# Editing a minibinder against a bacterial FAS1 domain-containing protein

A glycine set within a helix marks the binding site on this bacterial FAS1 domain-containing protein. Together with neighboring alanines, it forms a patch with little side-chain bulk, bordered by valines, threonines and many acidic residues. The binder is a 70-residue miniprotein with three helices.

Target sequence: MLNDSKVIITDIVGSNGVVHVIDKVLLPPSDSPEPAVSLPSVVDIAVDDGRFTTLVAALGAADLVETLSGPGPFTVFAPTDDAFNALPEGTVEGLLEDIPALTDVLTYHVVSGSVLAETVLGLDSATTLQGADVNISVMGSDVMLNDSKVIITDIVGSNGVVHVIDKVLMPPS

Starting binder sequence: SDDDEESDEEIRKRLKRLVKALVKVARKRGISPKDFLKYMAKIFKKRNPKKGNKRIKIFIRLMEEFIEKS

A model of the two together, with the target as the first chain:
Amino acid sequence: MLNDSKVIITDIVGSNGVVHVIDKVLLPPSDSPEPAVSLPSVVDIAVDDGRFTTLVAALGAADLVETLSGPGPFTVFAPTDDAFNALPEGTVEGLLEDIPALTDVLTYHVVSGSVLAETVLGLDSATTLQGADVNISVMGSDVMLNDSKVIITDIVGSNGVVHVIDKVLMPPS
Amino acid sequence: SDDDEESDEEIRKRLKRLVKALVKVARKRGISPKDFLKYMAKIFKKRNPKKGNKRIKIFIRLMEEFIEKS
Repeated sequence: MLNDSKVIITDIVGSNGVVHVIDKVLLPPSDSPEPAVSLPSVVDIAVDDGRFTTLVAALGAADLVETLSGPGPFTVFAPTDDAFNALPEGTVEGLLEDIPALTDVLTYHVVSGSVLAETVLGLDSATTLQGADVNISVMGSDVMLNDSKVIITDIVGSNGVVHVIDKVLMPPS
Repeated sequence: SDDDEESDEEIRKRLKRLVKALVKVARKRGISPKDFLKYMAKIFKKRNPKKGNKRIKIFIRLMEEFIEKS
């Protein structure tokens, strides 16, 4: 009968994988609490919000939804639809038709790790998944990522954090 | 407040352009625009718990109009 763990370390080599550690514990479920409710992922946060329809559609077109729904942690600097609309006419359409370029732009909005606003304020830059850095500065009371302003911080999800920005980040050439 | 938000007309216009761009993406990849827009709409429908989110509703409707028309 399987169970726990106990017996646990019968083999060091991870037979441990055996286990199932999980279940048991699981086991105690019961009167116990209901199953833990997962927070939405960073992608789910962007979908649920409604201000990021362009971002989510772009992620879907670049096949990045699965990646950013997977295990993180990720920090996503999410431009609003207004931010995309402020780009020169045709820019979003051009990126959607050039998936490698779109992927570069999208991954420039992602940093590995859970980088909360208070950590952002302590940094001069952050290296994105695209590979280039985003510069971090303070202008007046605003936190700037390059020339984009962070307008909402610390939207915590199951696999990371979302910070809302008012201008699309464009990677350096 | 939403004083910085786009008007409903601007939102619909932008979302129509986005749908057209997604159709072009599908064609360039050699996949059915209808199937691609179904996939896209599914992403939004799965996670739209808020009633009344107008951008999401407009976007889903525009994609569905294309799917029904094609």

All structures and binding outcomes here are computational predictions, not measurements. Each trial edits the working design, meaning the best design so far, and is compared with it. Residues belong to the binder unless identified as the target's.

## Trial 1: A21I/N53R

A21I/N53R is predicted to render the binder less potent than the starting design. In helix 1, I21 keeps the alanine's contact with target E93 and also reaches target L96. In a loop, N53 hydrogen bonds to the backbone of target D49, whereas R53 bonds to that of target D48. R55 trades target G50 for a salt bridge with target D81, and F59 loses target T53. These losses may outweigh the gains, and neither edit is kept.

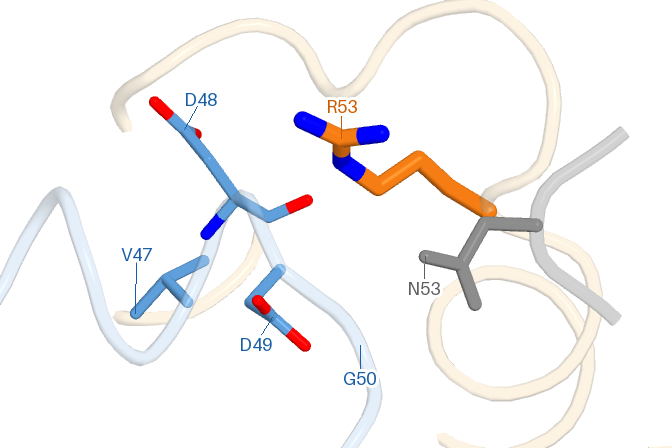
N53R near target V47, D48, D49 and G50, with the old side chain in gray, the new one in orange and target residues in blue. Each close-up shows one of several predicted models, with close polar atoms joined by dashes; only those that persist from model to model count as bonds in the text.

## Trial 2: V25Q

Grafting V25Q onto the working design loosens its modelled grip. Both side chains rest against target L96 from helix 1, while contact with target G50 passes from R55 to N53. A polar amide is probably a poorer partner for leucine than the hydrocarbon of valine, and V25 stays.

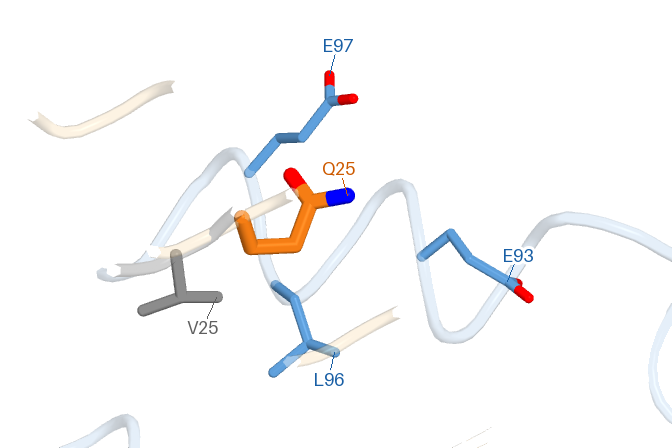
V25Q with target E93, L96 and E97.

## Trial 3: K24H/R29M

With K24H/R29M in helix 1, the binder is expected to bind far more loosely. K24 originally grazes target E97, and R29 hydrogen bonds to the backbone of target A61. Methionine cannot donate that bond, and both edits remove positive charge beside an acidic surface. The variant cannot be placed reliably on the target, so these explanations are tentative. Both edits are dropped.

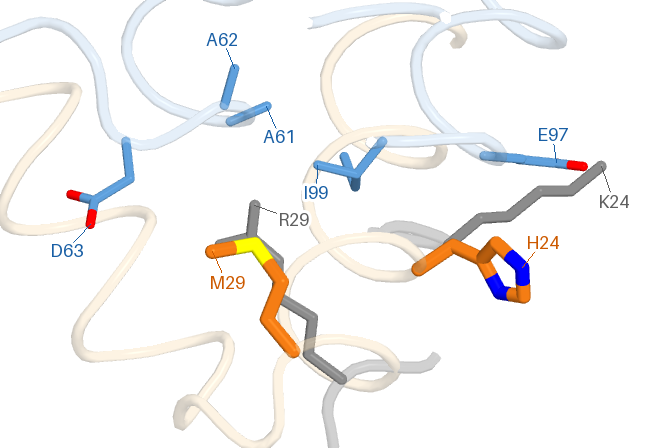
R29M and K24H with target A61, A62, D63, E97 and I99.

## Trial 4: R47K

Adding R47K should make predicted binding tighter. The loop arginine lies against target D44, V47 and D48 and forms salt bridges with both aspartates, yet the lysine makes no lasting contact. Elsewhere, F44 gains target A57, N53 replaces R55 against target G50, and F59 loses target T53. Releasing the arginine may let helix 2 settle better on the nonpolar patch, although the contacts do not fully explain the gain. R47K enters the working design.

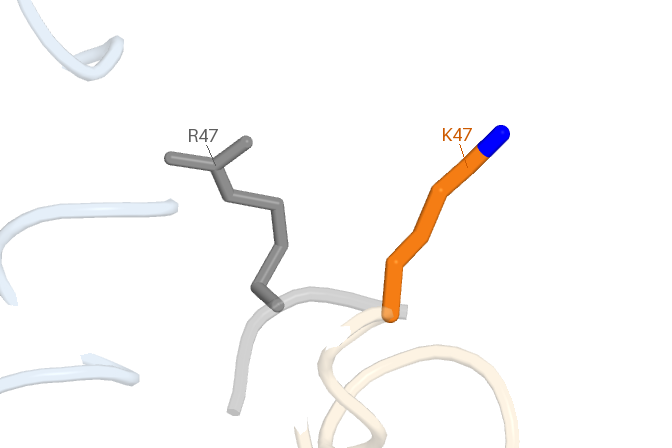
R47K, with the earlier binder superimposed on the new pose and no target residue near enough to be drawn.

## Trial 5: Y39E/R55N

Y39E/R55N is predicted to leave the binder about as potent as the working design. Y39 in helix 2 covers target G60, a contact that glutamate gives up. In helix 3, R55 only brushes target G50, whereas N55 hydrogen bonds to its backbone. The changes could offset each other, or each could matter little. Neither is carried forward.

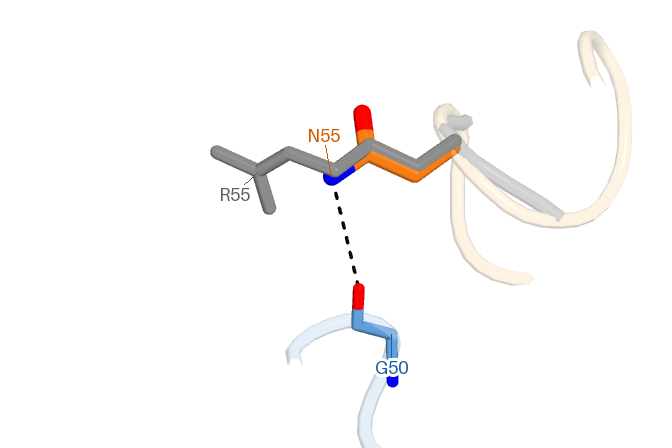
R55N beside target G50.

## Trial 6: A21K/F44Y

Introducing A21K/F44Y greatly loosens the computed grip. A21 lies at the edge of contact with target E93 and L96, while F44 in helix 2 sits on target T53, V56 and A57. No dependable bound arrangement emerges for the variant. A tyrosine hydroxyl may be hard to bury in this largely nonpolar spot, or lysine may crowd helix 1. The pair is discarded.

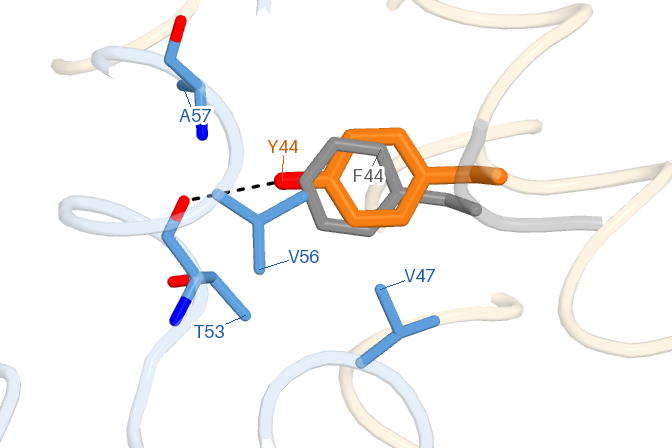
F44Y with target V47, T53, V56 and A57.

## Trial 7: R55N

With R55N alone, the binder is expected to bind about as before. A hydrogen bond to the backbone of target G50 again replaces the arginine's glancing contact, perhaps merely substituting for a bond to water. By comparison with trial 5, the loss of Y39 also appears to cost little. R55 stays.

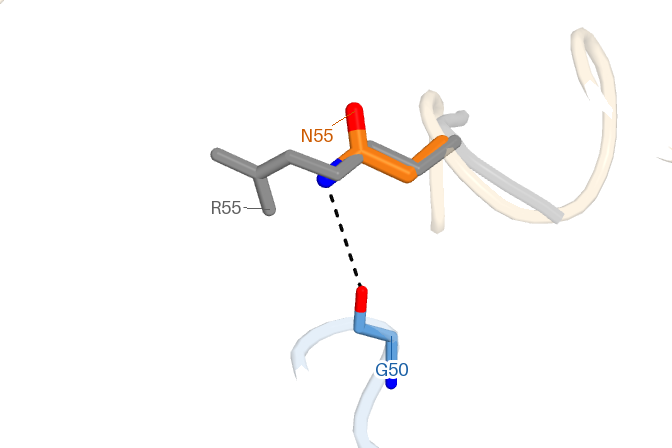
The single edit R55N with target G50.

## Trial 8: R17L/I43V

Adding R17L/I43V is predicted to make binding much weaker. R17 in helix 1 forms salt bridges with target E89 and E93, whereas leucine finds no stable partner. In helix 2, I43 lightly contacts target V47, V56, G60 and V65, and the shorter valine reaches only the first two. Y39 loses target G60 and F44 loses target A57, although F36 gains target G60 and K47 gains target D44. Lost charge pairing, thinner packing or both could be responsible, and neither edit is kept.

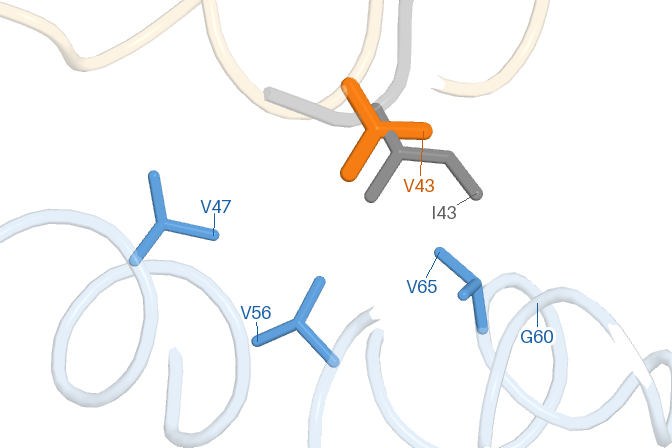
I43V with target V47, V56, G60 and V65.

## Trial 9: R29Y/R55V

R29Y/R55V is expected to render the binder far less potent. R29 holds both the backbone of target A61 and the carboxylate of target D63, while R55 only skims target G50. The variant's placement is too uncertain to assign contacts. As in trial 3, removal of R29 is a plausible cause, but neither trial isolates it. Both arginines remain.

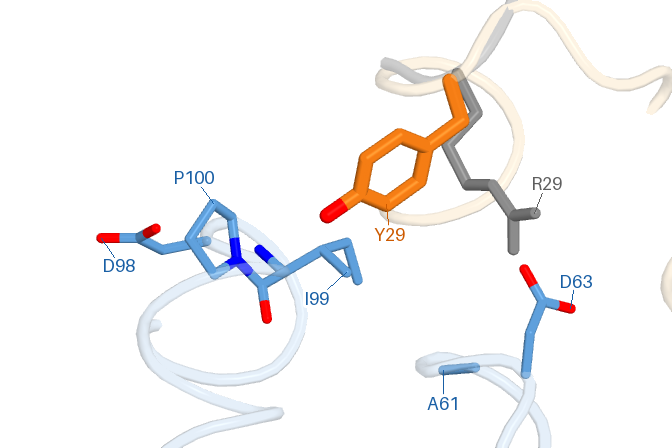
R29Y, overlaid on the earlier design's pose, with target A61, D63, D98, I99 and P100.

## Trial 10: F44K/R55M

Grafting F44K/R55M onto the working design sharply loosens its predicted grip, and no credible complex results. R55 has only a marginal contact with target G50 to lose, but F44 covers target T53, V56 and A57. Placing a charge where that ring sits is the likelier problem, though methionine may contribute. The edits are set aside.

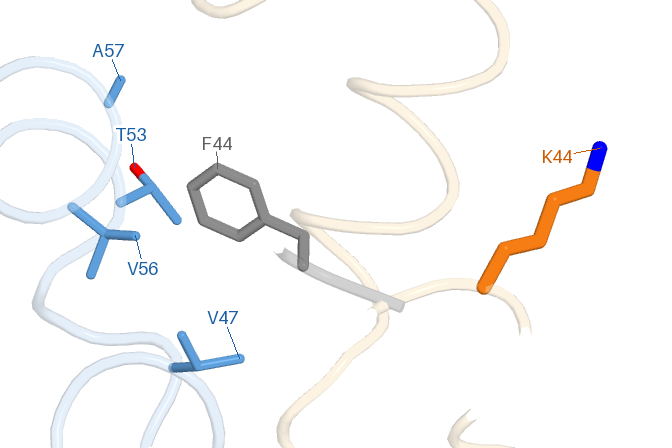
F44K, overlaid on the earlier design's pose, with target V47, T53, V56 and A57.

## Trial 11: F59E

Once F59E is introduced, the binder is computed to bind far more loosely. F59 reaches from helix 3 onto target A57, and the glutamate variant has no well-defined position on the target. A carboxylate is costly to bury against a methyl group, particularly within an acidic site, and it might also disturb the binder's own core. F59 is retained.

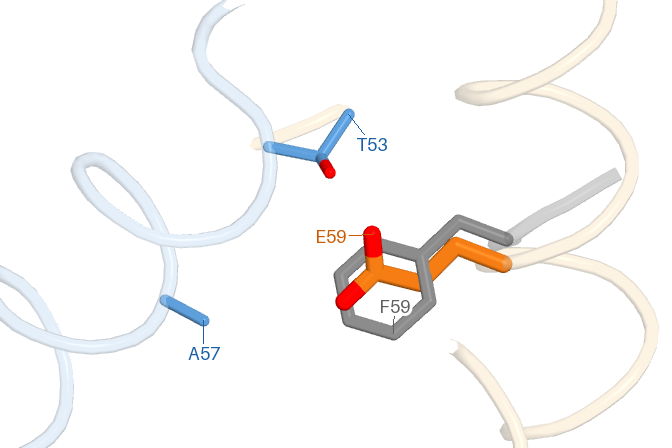
F59E with target T53 and A57.

## Trial 12: A21L/K24R

Adding A21L/K24R should make modelled binding much weaker. L21 presses on target E93 and L96, which alanine scarcely reaches. K24 forms a salt bridge with target E97, but R24 lies against target E93 instead. R17 loses its bridge to target E93, K28 its hydrogen bond to the backbone of target E97, and F44 its contact with target A57. Although L15 and F59 gain target T53, the larger side chains appear to unsettle the polar contacts along helix 1. Neither is kept.

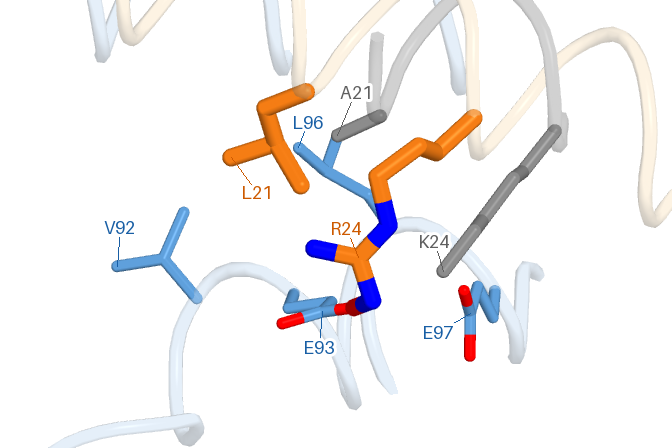
A21L and K24R with target V92, E93, L96 and E97.

## Trial 13: D2Y/I56V

D2Y/I56V is predicted to render the binder more potent. Position 2, in the N-terminal loop, has no persistent target contact with either side chain. In helix 3, I56 rests on target G50, whereas V56 lightly meets target V47, G50 and T53. The smaller side chain may fit more easily, and removing an aspartate may lessen long-range repulsion from the acidic target. Their contributions cannot be separated, and both join the working design.

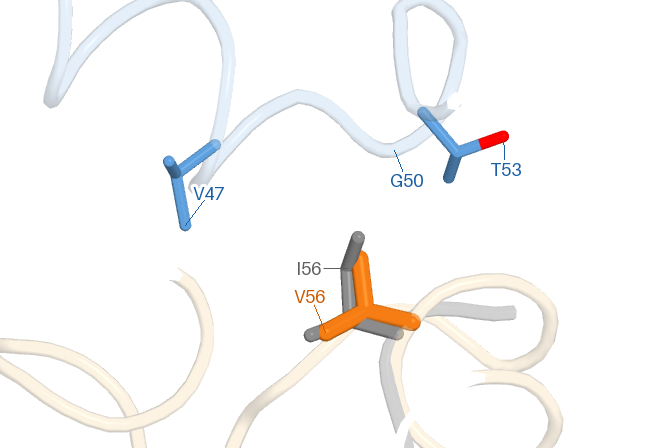
I56V with target V47, G50 and T53.

## Trial 14: E6Y/P49R

Grafting the loop edits E6Y/P49R onto the working design leaves its computed grip essentially unchanged. E6 lies near the like-charged target D82, and tyrosine replaces that pairing with a packing contact. R14 shifts its salt bridge from target D81 to target D82 and also meets target N85. Neither P49 nor R49 steadily engages the target. The repulsion may be minor in a mobile loop, and the edits are not retained.

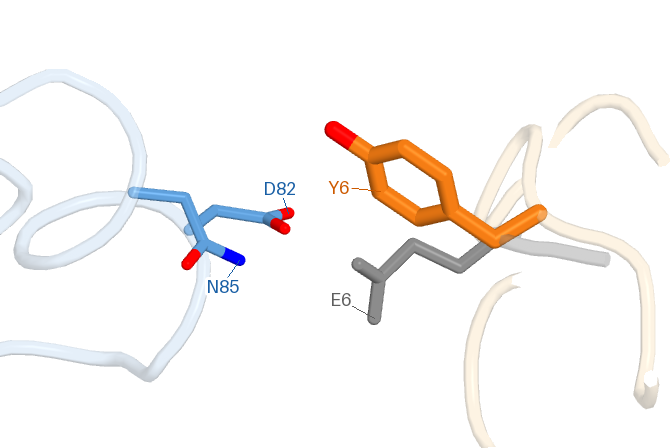
E6Y with target D82 and N85.

## Trial 15: R55Y

With R55Y in place, the binder is expected to bind more loosely. The arginine lightly contacts target G50, R51, T53 and D81, of which tyrosine keeps only the glycine. A new salt bridge from K28 to target E97 does not compensate. Because neutral asparagine is tolerated in trial 7, the rigid ring seems a likelier cause than lost charge. R55 stays.

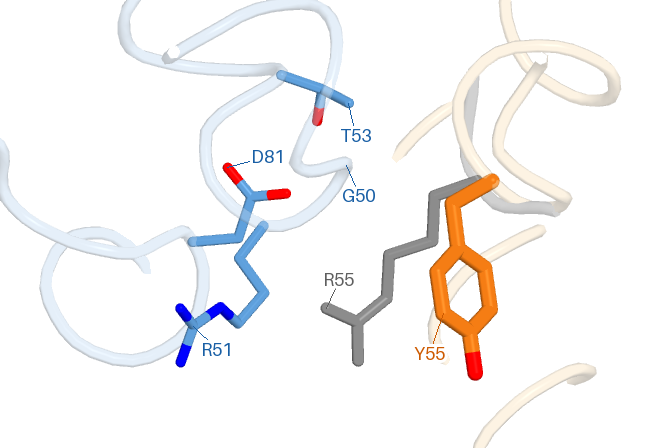
R55Y with target G50, R51, T53 and D81.

## Trial 16: R14Y/P49R

Adding R14Y/P49R should make little difference to predicted binding. In helix 1, Y14 exchanges the arginine's salt bridge with target D81 for a hydrogen bond to target T54 and packing against target D81 and N85. R49 now pairs with target D48, while R17, L18 and L22 gain target N85, T54 and A57, respectively. The contacts do not explain why these additions bring no benefit, and the working design is unchanged.

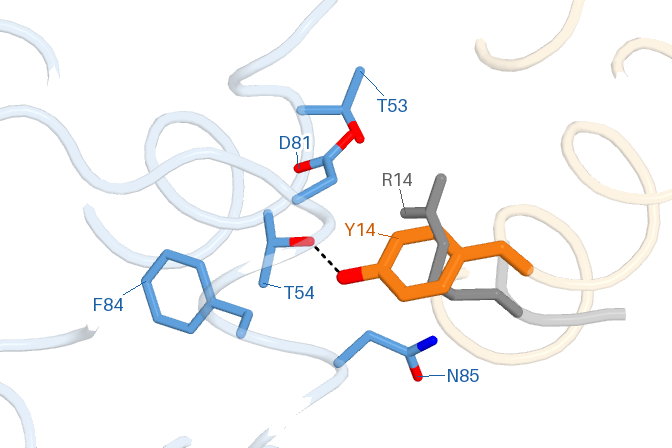
R14Y with target T53, T54, D81, F84 and N85.

## Trial 17: M40I/K47R

M40I/K47R is computed to render the binder less potent. M40 in helix 2 spans target A57 and G60, but the branched isoleucine reaches only the glycine, and L18 also loses target A57. R47 restores the salt bridges with target D44 and D48. Together with trial 4, this suggests that covering the alanine matters more than those bridges, although either edit could cause the decline. Both are dropped.

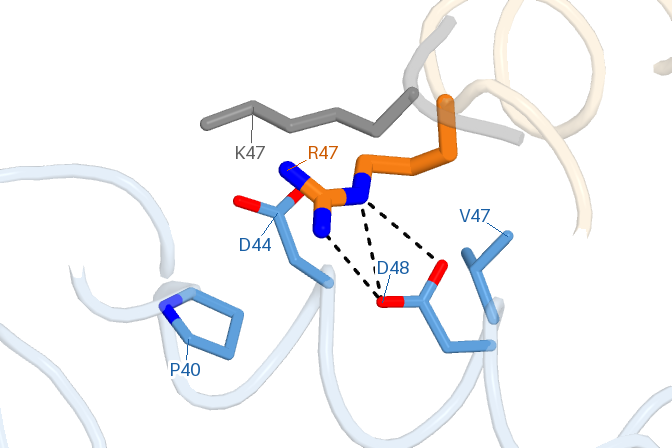
K47R with target P40, D44, V47 and D48.

## Trial 18: F36Y/V56T

Grafting F36Y/V56T onto the working design loosens its predicted grip. F36 in helix 2 sits against target A61, which Y36 only grazes. T56 replaces the light contacts of valine with a hydrogen bond to the backbone of target V47, and K46 switches its salt bridge from target D44 to target D48. Each edit brings a hydroxyl to a nonpolar contact, where shedding water may cost more than the new bond returns. Neither is kept.

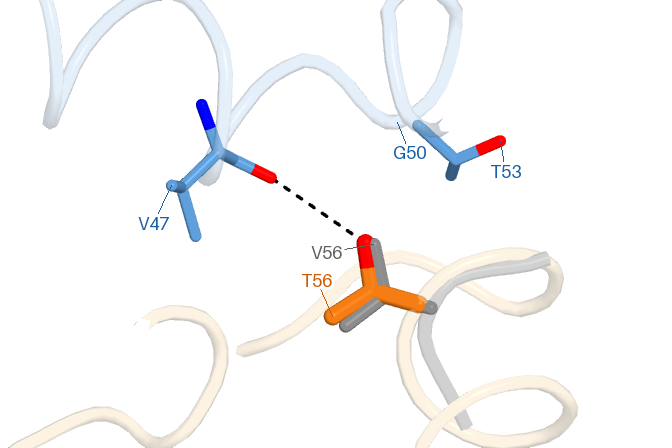
V56T with target V47, G50 and T53.

## The design carrying D2Y/R47K/I56V

The best design overall is the trial 13 variant, D2Y/R47K/I56V. It is predicted to bind far better than the starting design, with a confidently modelled interface.

Final binder sequence: SYDDEESDEEIRKRLKRLVKALVKVARKRGISPKDFLKYMAKIFKKKNPKKGNKRVKIFIRLMEEFIEKS

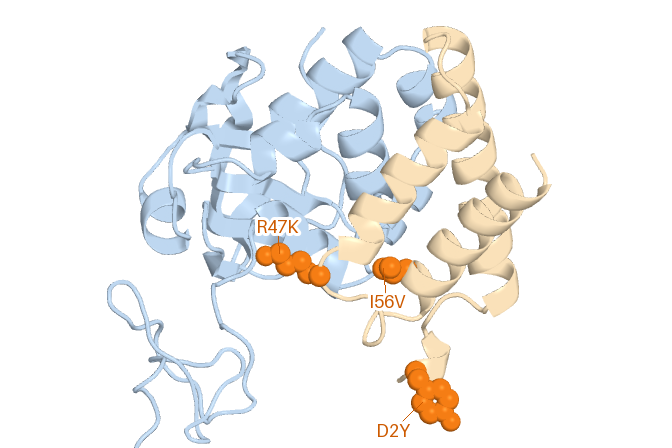
The whole final complex, with the target in pale blue, the binder in pale orange and the side chains changed by D2Y/R47K/I56V as orange spheres.

The predictions favor nonpolar side chains over the target helix bearing T53, V56, A57, G60 and A61, supplied here by binder L18, F36, M40, F44 and F59. They also favor nonpolar V25 against target L96. Single edits support F59 and V25, while the evidence for F36, M40 and F44 comes from pairs. Around this center, the favored designs match basic residues to acids: R17 to target E93, K24 to target E97, and R29 to target D63. Lysine is preferred to arginine at position 47, and small A21 and V56 appear suitable, though neither is tested alone. Positions 6, 14, 39 and 49 seem more tolerant.

The predictions disfavor charges or hydroxyls in the nonpolar center, removal of the basic residues at 17 and 29, added bulk at 21 and 24, and tyrosine at 55. An extra hydrogen bond or salt bridge at the rim does not by itself signal tighter predicted binding.